Side-chain swaps in a minibinder against bacterial arginine decarboxylase

The surface in question on bacterial arginine decarboxylase consisted of a helix bearing several aromatic side chains, a proline-rich loop, and a second loop just past the end of the helix. The binder was a 77-residue helical miniprotein.

Target sequence (possibly one domain of the enzyme): MNNNIEMVAIENLPGRIAANSVIPYPPGIPMLLSGENFGDENSPQVGYLRSLQSWDHHFPGFEHETEGTEIIDGVYHVMCVKA

Starting binder: SKEEEKERFLKLYRKIKSDPSLSEAEKIYYLLHSLTFFVKLPDKEVGKDLKKAIKKYGGISEETKKKLKELINKKLS

Predicted starting complex, target first:
């Protein structure tokens, strides 16, 4: 049952609590664990995710993966606990 | 081959470093994104540049900086 979680676009992540772990490849280092707060818009976790989104625009054809995210129309989303 | 992989990495590295549309933070993350494509960094000077850039970027936690530096060291050996 998904009533307590929702997909949240990067721009709305500040103050939210992750429902999944977020593990970008590169570098294969967990940036956020399930249950953690994304902090404010200056947090390194938000900044890193913005860089991943930006990478897709600048370097198409270089494959990468970020476990725990969904990409919708070029915008990264993370599953979060409902506010 | 090692030489072809080295040339691909250096080409990408120069392209990222010289891109005026990228912030310094984006350059750091983009270079780190590229590490998964290559087994080893091409030389110690590239590794030093990456560590210096990570040190200068204040938007990432000290824990994350430590892990990224460890990854760079692993790719240098």
């Amino acid at each position: 049952m998904n009533n307590n979680i929702e997909m949240v676009a990067i721009e709305n992540l500040p103050g939210r609590i992750a429902a999944n772990s977020v593990i970008p490849y590169p570098p294969g280092i967990p940036m956020l664990l399930s249950g953690e707060n994304f902090g404010d818009e200056n947090s390194p976790q938000v900044g890193y995710l913005r860089s991943l989104q930006s990478w897709d625009h600048h370097f198409p054809g270089f494959e990468h993966e970020t476990e725990g995210t969904e990409i919708i129309d070029g915008v990264y989303h993370v599953m979060c606990v409902k506010a | 081959s090692k030489e072809e992989e080295k040339e691909r990495f250096l080409k990408l590295y120069r392209k990222i470093k010289s891109d005026p549309s990228l912030s310094e933070a984006e350059k750091i993350y983009y270079l780190l994104h590229s590490l998964t494509f290559f087994v080893k960094l091409p030389d110690k000077e590239v590794g030093k540049d990456l560590k210096k850039a990570i040190k200068k970027y204040g938007g990432i936690s000290e824990e994350t900086k430590k892990k990224l530096k460890e990854l760079i060291n692993k790719k240098l050996s």

Nothing was measured in a lab, so every structure and outcome here was a computed prediction. Each round was compared with the parent sequence, meaning the best design up to that point.

1. The first change was L22Y+S61I, and the predicted outcome for binding was a decline. Both swaps put larger side chains into binder loops. Neither the starting design nor the variant could be placed reliably on the target, so no contacts explained the drop.

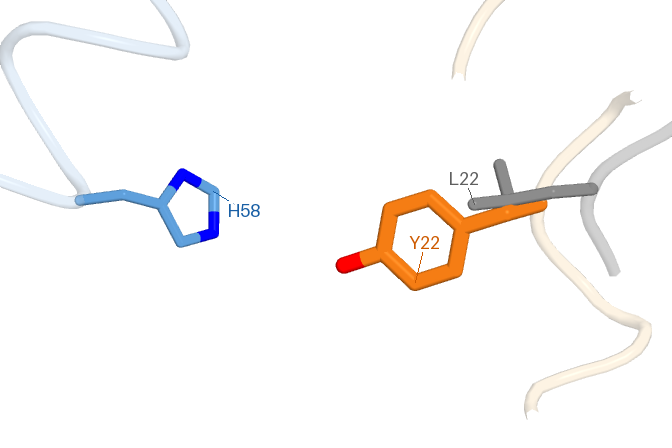
Binder swap L22Y near target H58 in superposed models, with the old side chain gray, the new one orange and the target residue blue. Dashes in these pictures mark polar contacts in a single prediction; the description keeps to bonds found in a majority of the models.

2. With H33Y+L71Y, the modelled interaction was undermined. Tyrosine replaced a smaller polar ring in binder helix 2 and an aliphatic side chain in helix 4. The docking stayed uncertain, and I could not tell whether either site objected to the bulk.

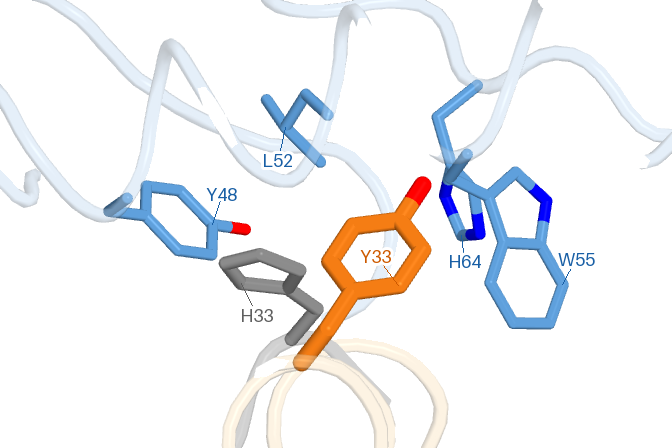
Binder swap H33Y in superposed models, with target Y48, L52, W55 and H64.

3. In terms of predicted binding, Y29S+H33E made the binder inferior to the parent sequence. Helix 2 gave up its rings at these positions for a small hydroxyl and a negative charge. That may have removed useful packing surface, though there was no dependable complex to check.

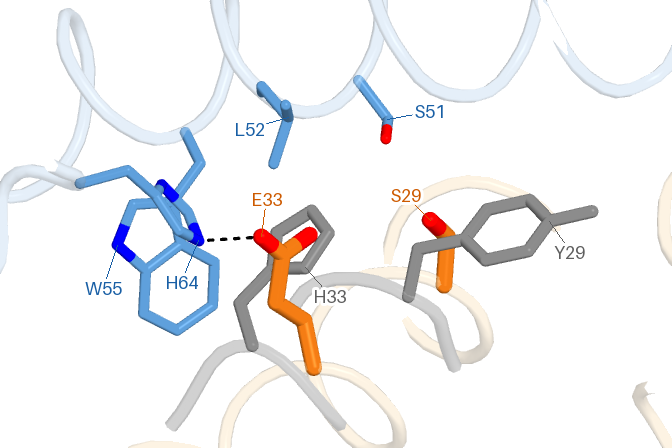
Binder swaps Y29S+H33E in superposed models, with target S51, L52, W55 and H64.

4. E26S+Y29L left the binder's computed hold on the target looser. The pair removed a charge and an aromatic ring from helix 2. With the binding geometry still unresolved, the cause remained open.

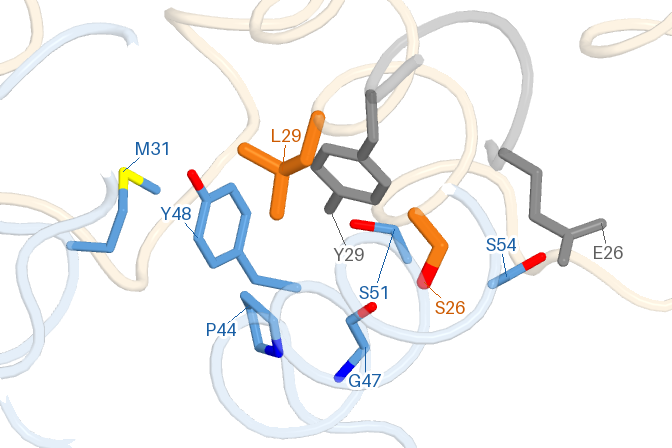
Binder swaps E26S+Y29L, with target P44, G47, Y48 and S51 among the residues shown.

5. Next came E26R+S61G, and predicted binding declined. One swap reversed a charge on helix 2, and the other put flexible glycine in a loop. Again the models offered no trustworthy contacts, and the starting design remained the parent sequence.

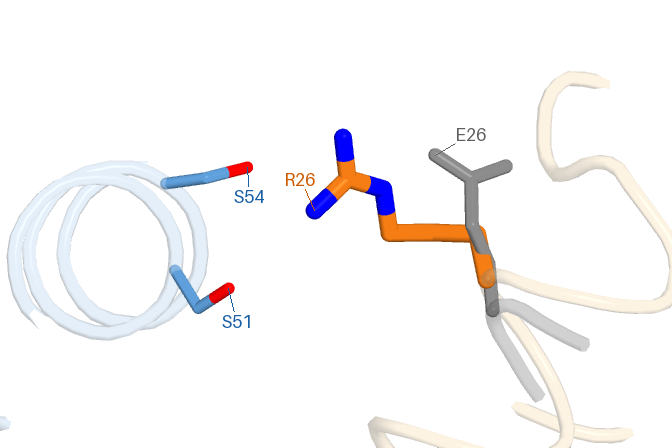
Binder swap E26R in superposed models, with target S51 and S54.

6. Due to L12G+L68F, the modelled interaction was greatly reinforced. The binder now had a credible placement, with F68 in helix 4 lying against target P27, I29 and M31, a nonpolar patch suited to a hydrophobic side chain. G12 in helix 1 only grazed target F59. Removing the leucine there may have made room for the target, but neither swap was tested alone. Both were carried forward.

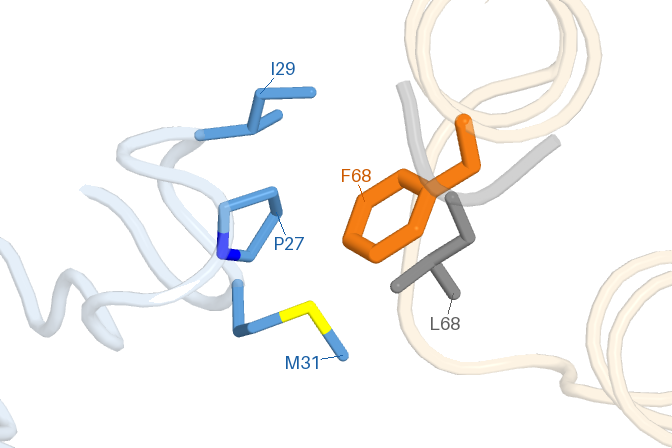
Binder swap L68F in superposed models, with target P27, I29 and M31.

7. V46L+K51L made the binder superior to the parent sequence in predicted binding. Neither helix 3 position touched the target consistently, before or after. Elsewhere, binder S34 went from packing against target W55 to hydrogen bonding with it, and binder H33 lost its packing and backbone hydrogen bond with target H64. Leucine favors helices, so the benefit may have come through the binder's own fold. Both swaps were kept.

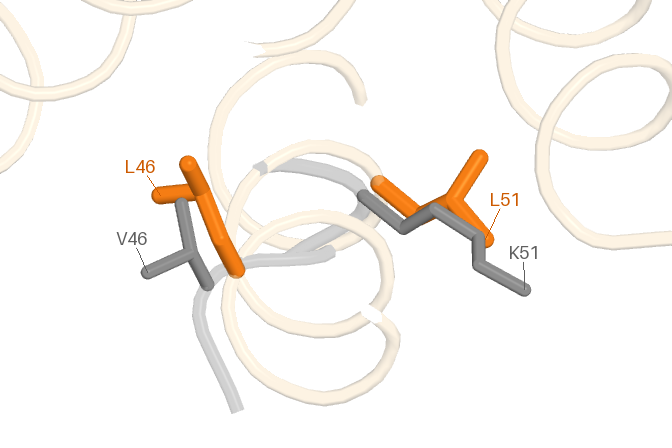
Binder swaps V46L+K51L, with no target residue near enough to draw.

8. I16Q+Y29T left the expected hold on the target far looser. Binder I16 in helix 1 had rested against target H58 and F59, while Y29 in helix 2 had covered target P44, G47, Y48 and S51. The variant no longer docked convincingly. A polar glutamine and a short threonine probably made poor substitutes for those packing surfaces, although their effects could not be separated.

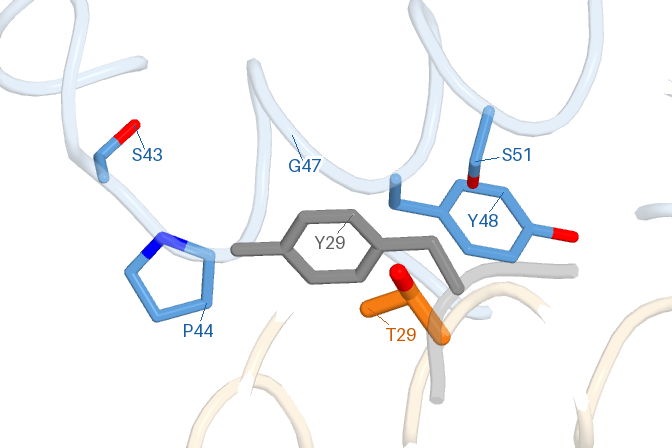
Binder swap Y29T, with target S43, P44, G47, Y48 and S51.

9. The binder then received L32I+F68L, and the predicted outcome was an improvement. In helix 2, I32 kept the leucine's contact with target Y48 but let go of M31. The restored L68 retained target I29 and M31 while giving up P27. Binder Y30 gained a hydrogen bond to target H58, the backbone of binder H33 bonded to target H64 again, and binder F37 met target W55. Binder R8, Y30 and S34 lost contacts with target P60, S54 and W55, respectively. Helix 2 may have seated better overall, and phenylalanine at 68 was evidently dispensable in this background. This became the parent sequence.

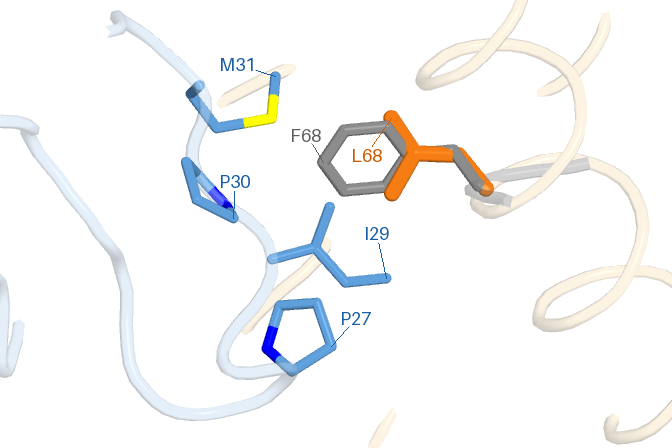
Binder swap F68L, with target P27, I29, P30 and M31.

10. With E5F+H33Q, the computed interaction was severely undermined. Binder E5 in helix 1 had leaned on target F62. Binder H33 had nestled among target Y48, S51, L52, W55 and H64, hydrogen bonding to S51 and to the backbone of Y48 and L52. The variant had no reliable placement. I suspected the histidine, whose ring combines flat packing with polar bonding, but E5F could also have contributed.

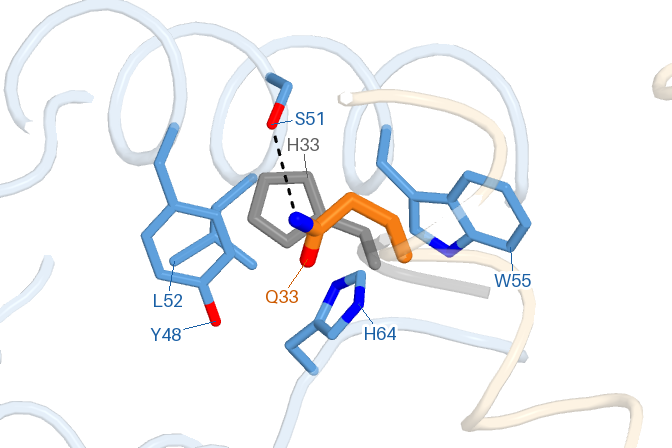
Binder swap H33Q, with target Y48, S51, L52, W55 and H64.

11. For predicted binding, H33Q+L71W made the design far inferior to the parent sequence. Q33 kept the same packing partners but lost the hydrogen bonds to target H64 and the L52 backbone. W71 reached target P26 as well as the leucine's partner P27, while binder L35 and K40 came away from those prolines. New contacts from binder F37 and Y57 did not compensate. Poorer bonding at 33 and crowding by tryptophan were both plausible causes.

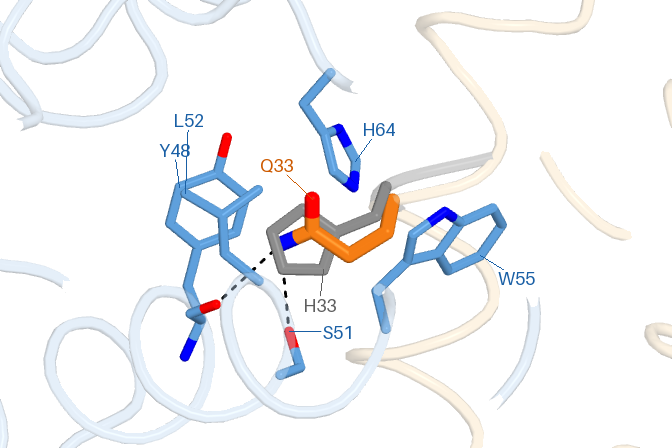
Binder swap H33Q among target Y48, S51, L52, W55 and H64.

12. I32L+K55E left the modelled grip looser. L32 touched target M31 again alongside Y48, while binder L68 lost M31. Binder position 55, in helix 3, made no lasting target contact with either charge. The result fitted round 9 in suggesting a preference for isoleucine at 32, although the charge reversal could have acted indirectly.

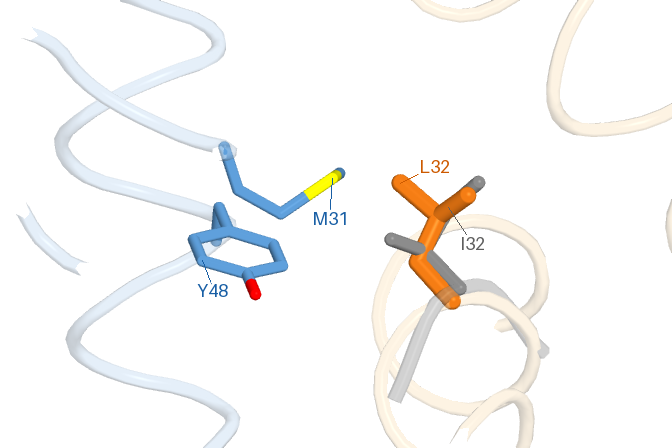
Binder swap I32L, with target M31 and Y48.

13. The next change was T36W+G59Q, and predicted binding fell sharply. Binder T36 in helix 2 had fitted against target P26 and H64 and hydrogen bonded to the P26 backbone. G59, in a binder loop, had just brushed target M31, E36, P44 and Q45. Afterwards the complex was too uncertain to read. Tryptophan was probably too large for the threonine's niche, and the loop may also have needed glycine's flexibility.

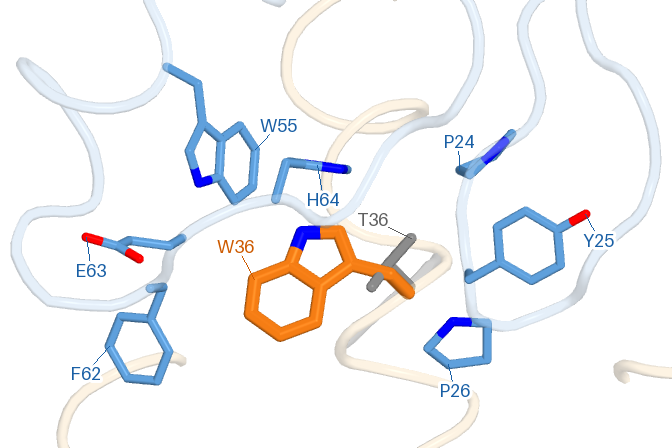
Binder swap T36W in superposed models, with target P24, Y25, P26, W55 and H64 among those shown.

14. Due to R8I+Y13F, the predicted interaction was weakened. In helix 1, position 8 lay against target F62 both before and after, and position 13 stayed at the very edge of target F59. The contacts did not explain this loss.

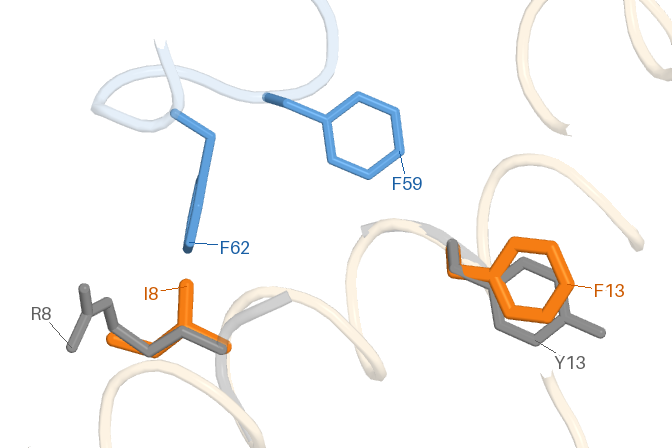
Binder swaps R8I+Y13F, with target F59 and F62.

15. E5D+F9H was expected to bind less well than the parent sequence. The shorter D5 scarcely reached target F62, which glutamate had packed against. Binder F9, also in helix 1, had spanned target W55, F59 and F62, whereas H9 kept only F62. Hydrogen bonds shifted too, appearing at binder R8 and S34 and disappearing at Y30 and the H33 backbone. The aromatic cluster likely preferred the larger, less polar ring.

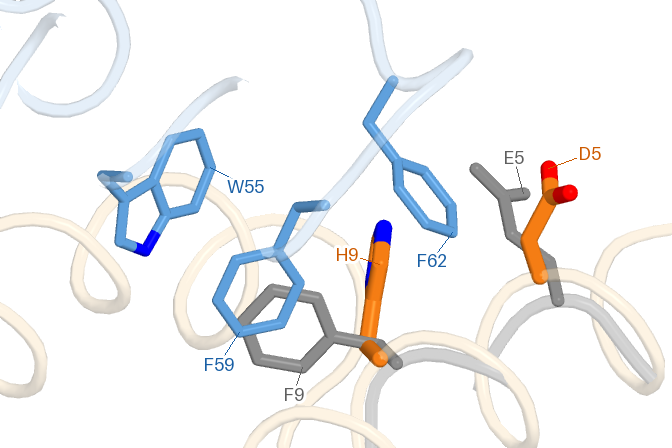
Binder swaps E5D+F9H, with target W55, F59 and F62.

16. H33N+L71P left the computed hold much looser. N33 still hydrogen bonded to target S51 and H64, but no longer to the backbone of Y48 or L52, presumably because asparagine lacked the reach. P71 kept only a glancing contact with target P27, and proline may also have distorted helix 4. Added contacts from binder S34, Y57 and K67 did not rescue it.

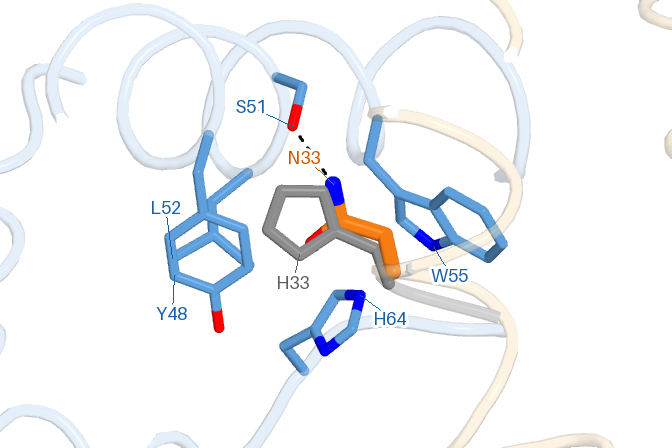
Binder swap H33N, with target Y48, S51, L52, W55 and H64.

17. The binder was given Y29N+Y30I, and the predicted outcome was a steep decline. Y29 had lain across target P44, G47 and S51, whereas N29 met only G47, albeit with a hydrogen bond to its backbone. Y30 had packed against target S51, W55 and H58 and hydrogen bonded to H58, but I30 kept only W55. These helix 2 tyrosines apparently covered the target helix in a way the smaller pair could not.

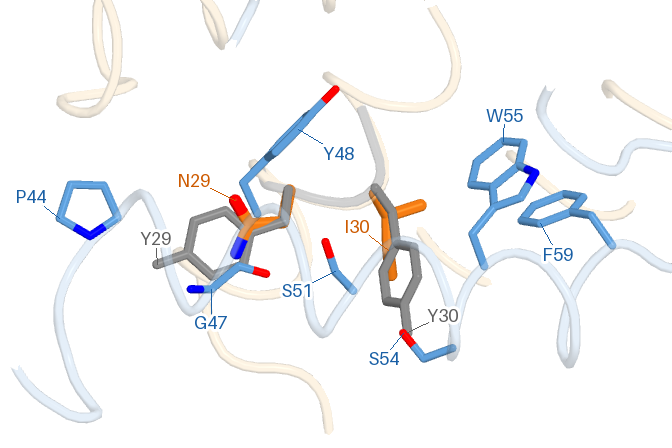
Binder swaps Y29N+Y30I, with target P44, G47, S51 and W55 among those shown.

The best design was the one from round 9, carrying L12G+L32I+V46L+K51L, with position 68 back at leucine. It had a confidently modelled interface and was predicted to bind far better than the start.

Final binder: SKEEEKERFLKGYRKIKSDPSLSEAEKIYYLIHSLTFFVKLPDKELGKDLLKAIKKYGGISEETKKKLKELINKKLS

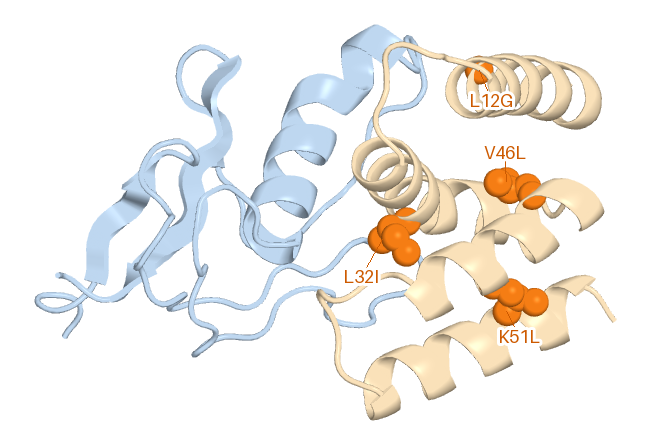
The whole final complex, with the target pale blue, the binder pale orange and the side chains that differ from the start as orange spheres.

The predictions favored an interface centered on binder helix 2. It carried histidine at 33 to pack and hydrogen bond beside target Y48, S51 and L52, tyrosines at 29 and 30 to cover the target helix, and isoleucine at 32 against Y48. A compact threonine at 36 bonded to the target P26 backbone. Binder F9, I16 and F37 supplied hydrophobic surface for the aromatic region around target W55, F59 and F62, with the long side chains of binder E5 and R8 also reaching F62. Aliphatic residues at binder 35, 39, 60, 68 and 71 lined the target loop from P26 to M31, and binder Y57 met target P44 and Y48.

The models also favored keeping the binder's G12 and the leucines at 46 and 51, despite little or no direct contact. They disfavored variants that replaced H33, shrank the rings at 9, 29 or 30, made 16 polar, enlarged 36, or put tryptophan or proline at 71. Since the swaps always came in pairs, each single-position preference remained an inference.